A tryptophan in a surface loop marks the binding site on shikimate kinase from Ktedonosporobacter rubrisoli, which also includes acidic helical residues and a proline-rich stretch. The binder is a 121-residue nanobody. All structures and outcomes described here are computed, and none has been measured.

Target sequence: MKVILFGLSGSGKSTVGTLLKKRYEFPVLEADDDVELRYNGVWPAEEHLIDASFEETNLRVLEMQHVFYITSWLEKDRIREFSARGFQIILLVASLEELLRRRQARDGAYPPALVQRAKKNYRIFRDTIQEPMISPLFALTLDMLKTSPEQAVQRILDLLQSPE

Starting nanobody: QVQLQESGGGLVQAGGSLRLSCAASGTLSRKTINGWYRQAPGKEREFVAAILSDGSTEYADSVKGRFTISRDNAKNTVYLQMNSLKPEDTAVYYCAVYVPTTRFDVRFTYWGQGTQVTVSS

In silico complex, binder last:
Amino acid sequence: MKVILFGLSGSGKSTVGTLLKKRYEFPVLEADDDVELRYNGVWPAEEHLIDASFEETNLRVLEMQHVFYITSWLEKDRIREFSARGFQIILLVASLEELLRRRQARDGAYPPALVQRAKKNYRIFRDTIQEPMISPLFALTLDMLKTSPEQAVQRILDLLQSPE
Amino acid sequence: QVQLQESGGGLVQAGGSLRLSCAASGTLSRKTINGWYRQAPGKEREFVAAILSDGSTEYADSVKGRFTISRDNAKNTVYLQMNSLKPEDTAVYYCAVYVPTTRFDVRFTYWGQGTQVTVSS
């Protein structure tokens, strides 16, 4: 099975991934963890090195046969390529207000610059997933305002048990 | 993995100055964002100041011109210089470290234990 959980920070994707890994023993790979390991927890200052590292993870995952890949960020061309390689891409969405509420409940209040960055990232994500050439490529879209992590896992398992 | 230790709080008369320090132990990315927050009794925690990865700074309107945030990367320490203190500045002050990822998503946030600042009239 080749599955991607695609959603922004605060969507619940890591909680869903933990349930899949721990309760059902699926092979889960989180992009942030993979990149962080390559840098031994000390991220480079330059954004293009970070971006190249996430893309390196994407390219490695493209060749995998059995993985649940968890990521907050995919470019349009990479979404198309994962879909063409037979990955089932599951989209986890929530409103900007709820994503920010969840992140700040976890982290504490953000400084204004981080709030503005979250807003910008949300708009980029929304525009990407709504593109006519992209939106049909998602095998499942889960509204995480209305779907608990446990319910999300069940919806994912039902998808994977789809016949034939 | 990262522990933050605030110091420099205490009792001071209105109009006085204090310098708070936040020393980080453990491994930190140089691309961190550092912040100071405060919480008065019975109130929500509020933003005071931040220093971004590029060295630019942000301040709450209530402290602009009186407080200065700075960072010493060699010592892995962030400072808050507080001048012209007012009784309204009385609070527990917390430092925070935000570790951003791609496109400025936050990967981790670390908080200190807090240091009491009391400004008497």

Numbering is sequential along each chain rather than following an antibody scheme. Substitutions are always in the binder, and each step is compared with the parent sequence, the best design up to that point.

## Step 1: p.Phe104Ile

Binder Phe104, in CDR3, rests against target Arg117. Introducing p.Phe104Ile is predicted to loosen the grip on the target, so it is not kept. The isoleucine only grazes target Ser72, Trp73 and Asn121. A flat ring probably suits the arginine's planar guanidinium group better than a branched chain does.

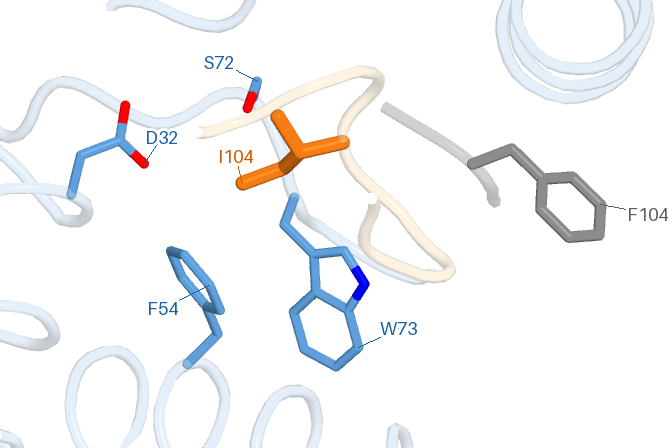
The p.Phe104Ile site, with the old binder laid onto the new pose, shows the old side chain in gray, the new in orange, and target Asp32, Phe54, Ser72 and Trp73 in blue. Dashes in these pictures mark polar contacts in a single prediction; only those that persist from model to model count as bonds in the text.

## Step 2: p.Val106Ser

Binder Val106, in CDR3, sits against target Tyr110 and Leu114. The model reports severely impaired binding for p.Val106Ser, which is discarded. No reliable pose emerges, but a small polar side chain is plausibly a poor match for this hydrophobic patch.

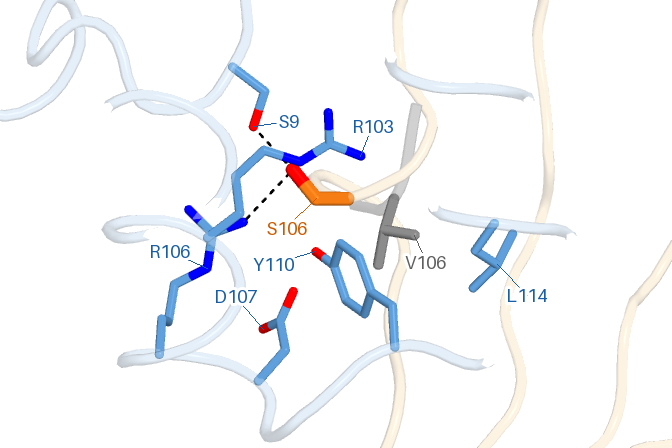
The p.Val106Ser site is shown with target Arg106, Asp107, Tyr110 and Leu114.

## Step 3: p.Ala50His/p.Phe104Leu

Binder Ala50, in CDR2, contacts target Pro111, while binder Phe104 meets target Arg117. In predicted binding, the p.Ala50His/p.Phe104Leu variant falls far below the parent sequence and is dropped. The model cannot place it with confidence. Crowding at the proline or loss of the ring could be responsible, and the effects cannot be separated.

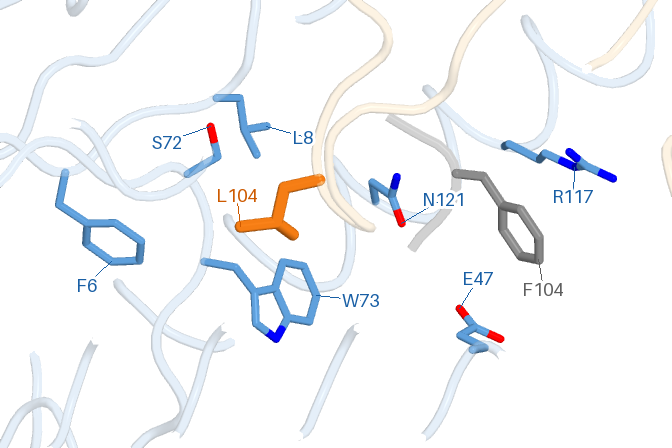
The p.Phe104Leu site, with the variant laid onto the parent's pose, is shown near target Trp73, Arg117 and Asn121.

## Step 4: p.Pro100Val

Binder Pro100, in CDR3, has no consistent target contact. Grafting p.Pro100Val onto the parent sequence improves its predicted grip, and the substitution is carried forward. The valine only brushes target Leu114, but binder Lys31 gains a salt bridge to target Glu47. The benefit may be indirect, since removing proline frees the loop's backbone.

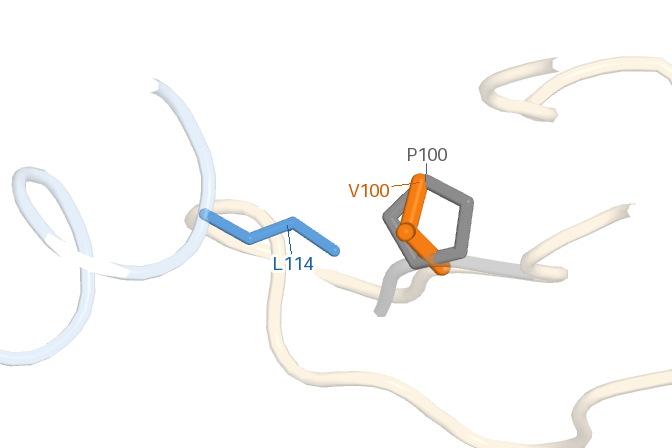
The p.Pro100Val site is shown with target Leu114.

## Step 5: p.Phe104His/p.Phe108Arg

In CDR3, binder Phe104 lies against target Arg117, and binder Phe108 against target Glu36. Modelled binding for p.Phe104His/p.Phe108Arg is greatly improved, and both substitutions are retained. The histidine makes only marginal contact with Arg117, whereas the arginine forms a salt bridge with Glu36. Charge pairing is a likely explanation, although this step alone cannot apportion the gain.

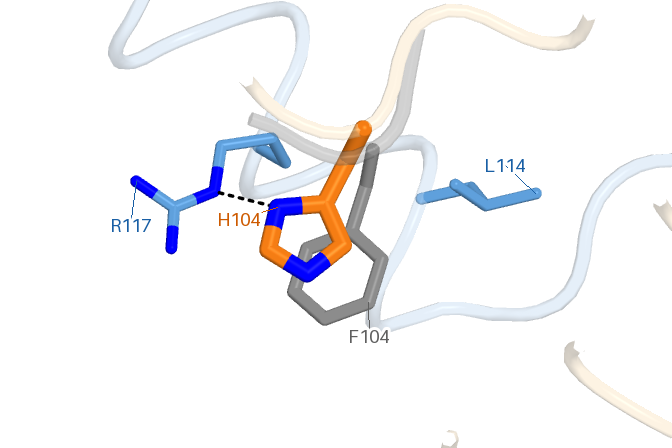
The p.Phe104His site is shown with target Leu114 and Arg117.

## Step 6: p.His104Phe

Binder His104 lightly touches target Arg117. The p.His104Phe variant roughly parallels the parent sequence in predicted binding, and histidine stays. The restored phenylalanine contacts target Leu114 and Arg117. Since either ring serves, the preceding gain appears to come mainly from binder Arg108.

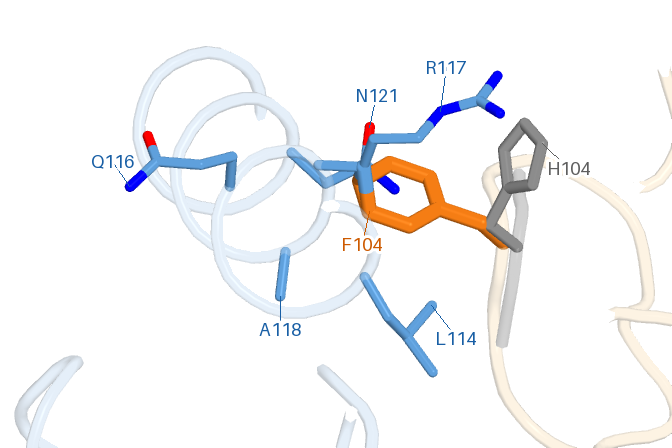
The p.His104Phe site is shown with target Leu114, Arg117 and Asn121.

## Step 7: p.Val99Tyr

Binder Val99, in CDR3, just reaches target Trp43, the loop tryptophan. Adding p.Val99Tyr sharply loosens the computed grip, and valine is kept. The tyrosine lies against Trp43, but binder Ser29 and Arg30 lose their hydrogen bonds to that residue's backbone. The large ring may displace CDR1, a cost that a new salt bridge from binder Arg107 to target Asp32 does not offset.

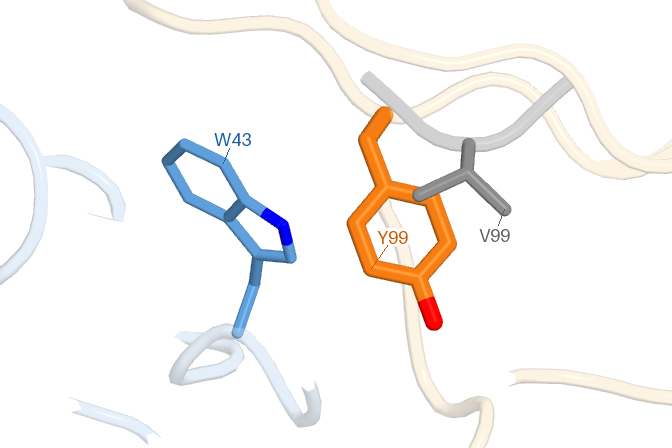
The p.Val99Tyr site is shown with target Trp43.

## Step 8: p.Arg30Ile

Binder Arg30, in CDR1, shares a backbone hydrogen bond with target Trp43 and contacts target Ala45. For p.Arg30Ile, the model indicates heavily impaired binding, and the variant is set aside. The isoleucine finds no stable partner, and binder Ser29 also loses Trp43. Although CDR3 gains contacts, the arginine seems necessary for seating CDR1.

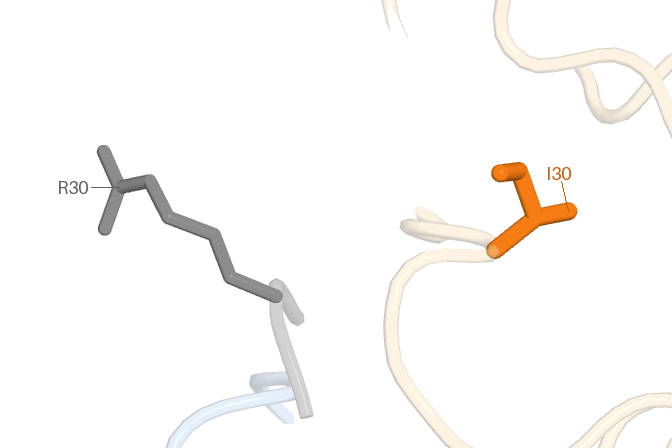
The p.Arg30Ile site is shown with the old binder laid onto the new pose and no target residue near enough to draw.

## Step 9: p.Val106Ile/p.Arg108Ser

Binder Val106 contacts target Asp107, Tyr110 and Leu114, and binder Arg108 pairs with target Glu36. The p.Val106Ile/p.Arg108Ser variant is predicted to underperform the parent sequence by a wide margin and is not adopted. The isoleucine keeps Tyr110 and Leu114, while the serine has no lasting contact. The missing salt bridge is the likelier cause, though the isoleucine may contribute.

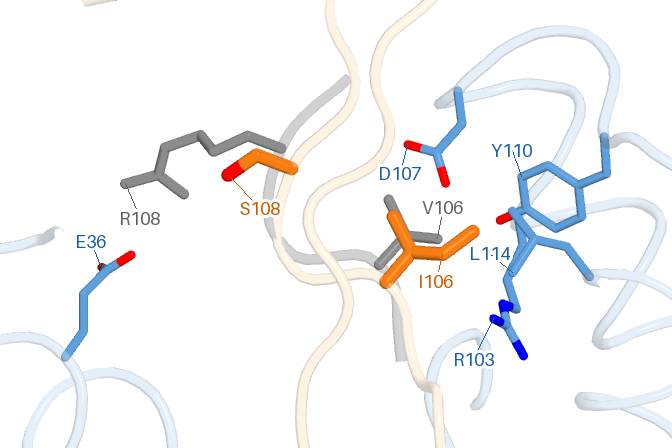
The p.Val106Ile/p.Arg108Ser sites are shown with target Glu36, Asp107, Tyr110 and Leu114.

## Step 10: p.Thr101Leu

Binder Thr101, in CDR3, touches target Trp43. Placing p.Thr101Leu in the parent sequence tightens its predicted grip, and the substitution is carried forward. The leucine reaches target Asp32, Ile50 and Phe54 as well as Trp43, and binder Val100 gains a backbone hydrogen bond to Trp43. The longer nonpolar side chain probably fills a largely hydrophobic pocket that threonine leaves open.

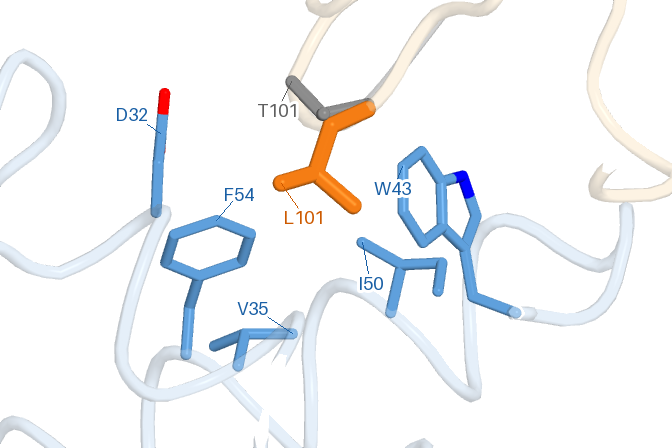
The p.Thr101Leu site is shown with target Asp32, Trp43, Ile50 and Phe54.

## Step 11: p.Asp105Arg

Binder Asp105, in CDR3, forms a salt bridge with target Arg103. Modelled binding for p.Asp105Arg is essentially unaltered, so aspartate remains. The arginine pairs with target Asp32 instead and contacts target Ser9 and Ser72, while binder Leu101 loses target Ile50 and Phe54. With partners of both charges nearby, gains and losses appear to cancel.

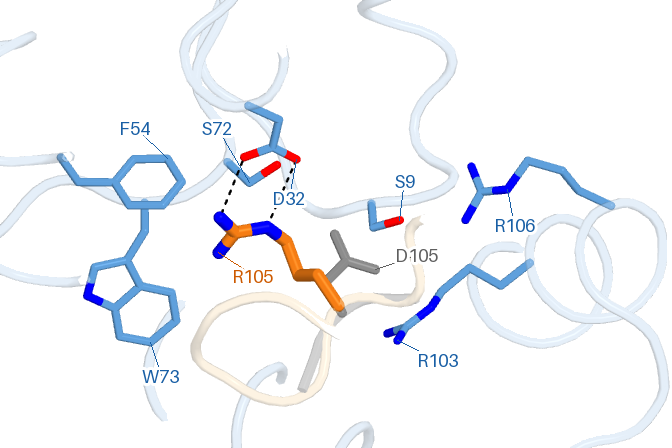
The p.Asp105Arg site is shown with target Ser9, Asp32, Ser72 and Arg103.

## Step 12: p.Val106Ser

Binder Val106 now contacts target Asp107, Tyr110 and Leu114, and its backbone hydrogen-bonds to target Arg106. In this background, the p.Val106Ser variant trails the parent sequence badly in computed binding and is rejected. The serine only skims target Asp32 and Arg103, the pose shifts, and CDR1 loses contacts with target Val42 and Trp43. The valine likely acts as a hydrophobic anchor that orients the binder.

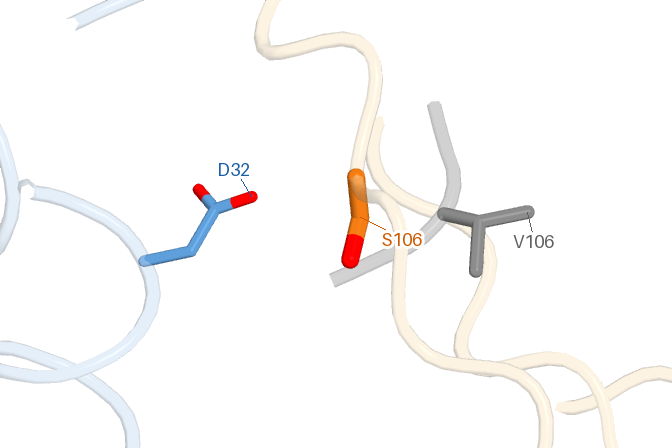
The p.Val106Ser site, with the old binder laid onto the new pose, is shown with target Asp32.

## Step 13: p.Val99Thr

Binder Val99 now rests on target Trp43. Introducing p.Val99Thr is expected to weaken the grip substantially, and it is not retained. The threonine still meets Trp43, but binder Leu101 loses target Ile50 and binder Val106 loses its hydrogen bond to target Arg106. The local contacts do not explain so large an effect, though both variants here suggest a need for a compact, nonpolar residue.

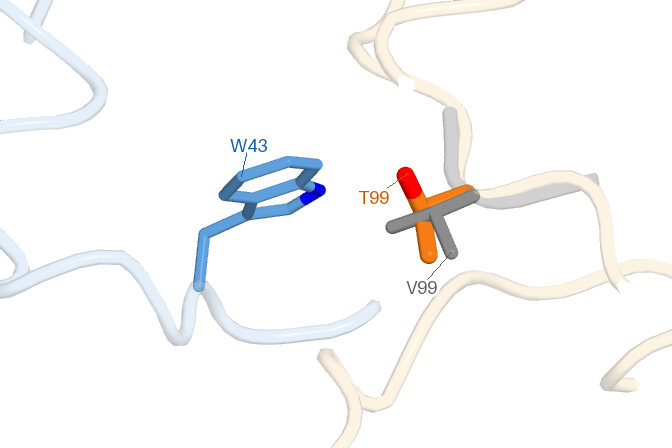
The p.Val99Thr site is shown with target Trp43.

## Step 14: p.Ser29Tyr

Binder Ser29, in CDR1, contacts target Val42 and Trp43 and hydrogen-bonds to the Trp43 backbone. The prediction for p.Ser29Tyr is much poorer binding, so serine stays. The tyrosine lies against target Gly41 and Trp43 without that bond, and binder Arg30 loses its own bond to Trp43. A bulky ring probably keeps the loops from approaching closely.

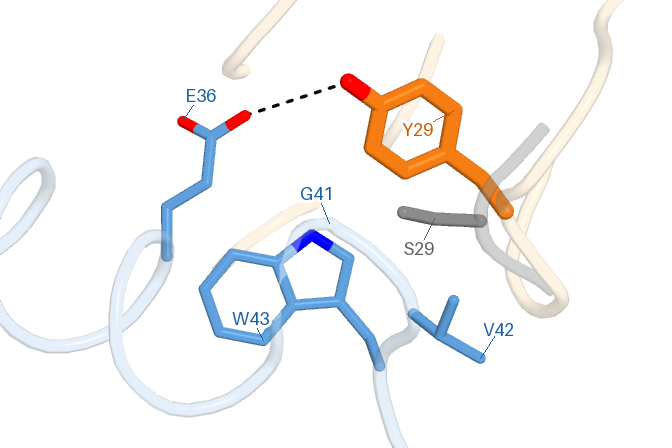
The p.Ser29Tyr site is shown with target Gly41, Val42 and Trp43.

## Step 15: p.Ser29Phe/p.Tyr98Trp

Binder Ser29 holds target Val42 and Trp43. Binder Tyr98, in CDR3, hydrogen-bonds to the backbone of target Ala109 and contacts target Tyr110, Pro111 and Leu114. Predicted binding of the p.Ser29Phe/p.Tyr98Trp variant is far weaker than that of the parent sequence, and both substitutions are dropped. The phenylalanine makes no persistent contact, and the new tryptophan keeps only Pro111 and Leu114. Each removes a hydrogen-bonding hydroxyl, so either could contribute.

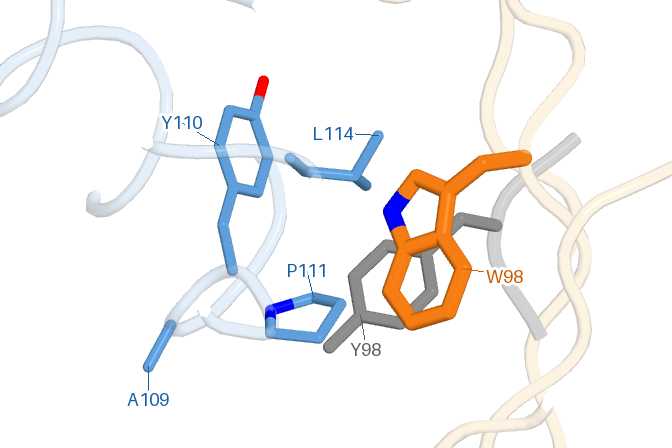
The p.Tyr98Trp site is shown with target Ala109, Tyr110, Pro111 and Leu114.

## Step 16: p.Arg30Ser

Binder Arg30 contacts target Ala45 and bonds backbone to backbone with target Trp43. Grafting p.Arg30Ser onto the parent sequence markedly loosens its modelled grip, and arginine is kept. The serine hydrogen-bonds to the Ala45 backbone, but binder residues 30 and 100 both lose their bonds to Trp43. As with isoleucine, a shorter side chain seems unable to keep CDR1 in position.

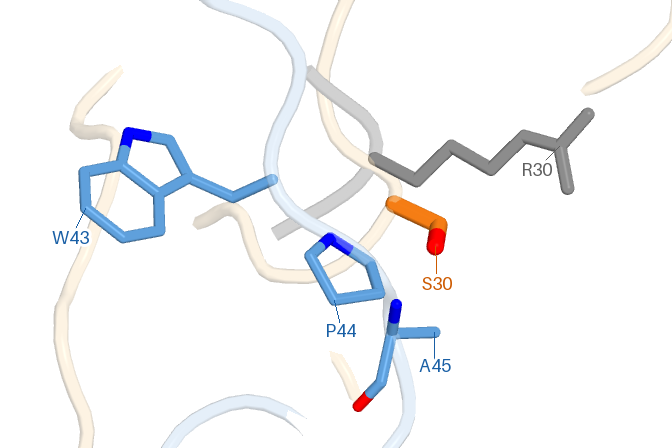
The p.Arg30Ser site is shown with target Trp43, Pro44 and Ala45.

## Final design

The best design carries p.Pro100Val/p.Thr101Leu/p.Phe104His/p.Phe108Arg. It is predicted to bind far better than the starting nanobody, and its interface is modelled with confidence.

Final sequence: QVQLQESGGGLVQAGGSLRLSCAASGTLSRKTINGWYRQAPGKEREFVAAILSDGSTEYADSVKGRFTISRDNAKNTVYLQMNSLKPEDTAVYYCAVYVVLTRHDVRRTYWGQGTQVTVSS

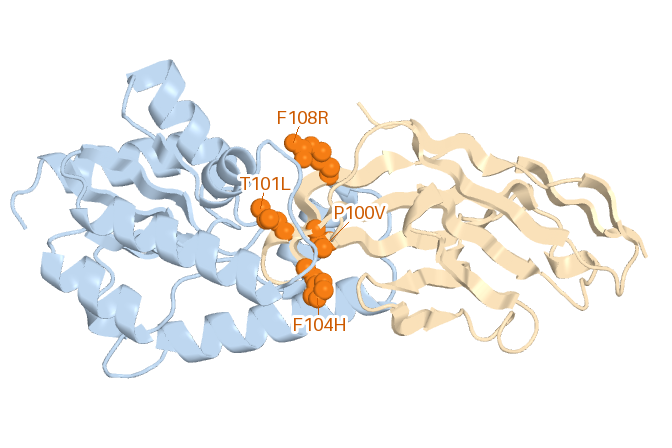
The final complex shows the target in pale blue, the binder in pale orange, and the side chains that differ from the start as orange spheres.

## What the target favors

Around target Trp43, the predictions favor a small hydrogen-bonding serine at binder position 29, arginine at 30, valine at 99 and 100, and a leucine at 101 that reaches target Ile50 and Phe54. They also favor a hydrophobic residue at binder position 106 against target Tyr110 and Leu114, and a positive charge at 108 facing target Glu36. Binder position 104 accepts either histidine or phenylalanine near target Arg117, and 105 accepts aspartate or arginine. Binder Tyr37, Phe47, Glu58, Tyr98 and Trp111 hold the target stretch from Asp107 to Ala113, although none is varied alone.

In the binder, the predictions disfavor aromatic bulk at 29 or 99, shorter side chains at 30, a polar residue at 99 or 106, and a branched aliphatic residue at 104. Added contacts tend not to help when they cost the hydrogen bonds to the backbone of target Trp43.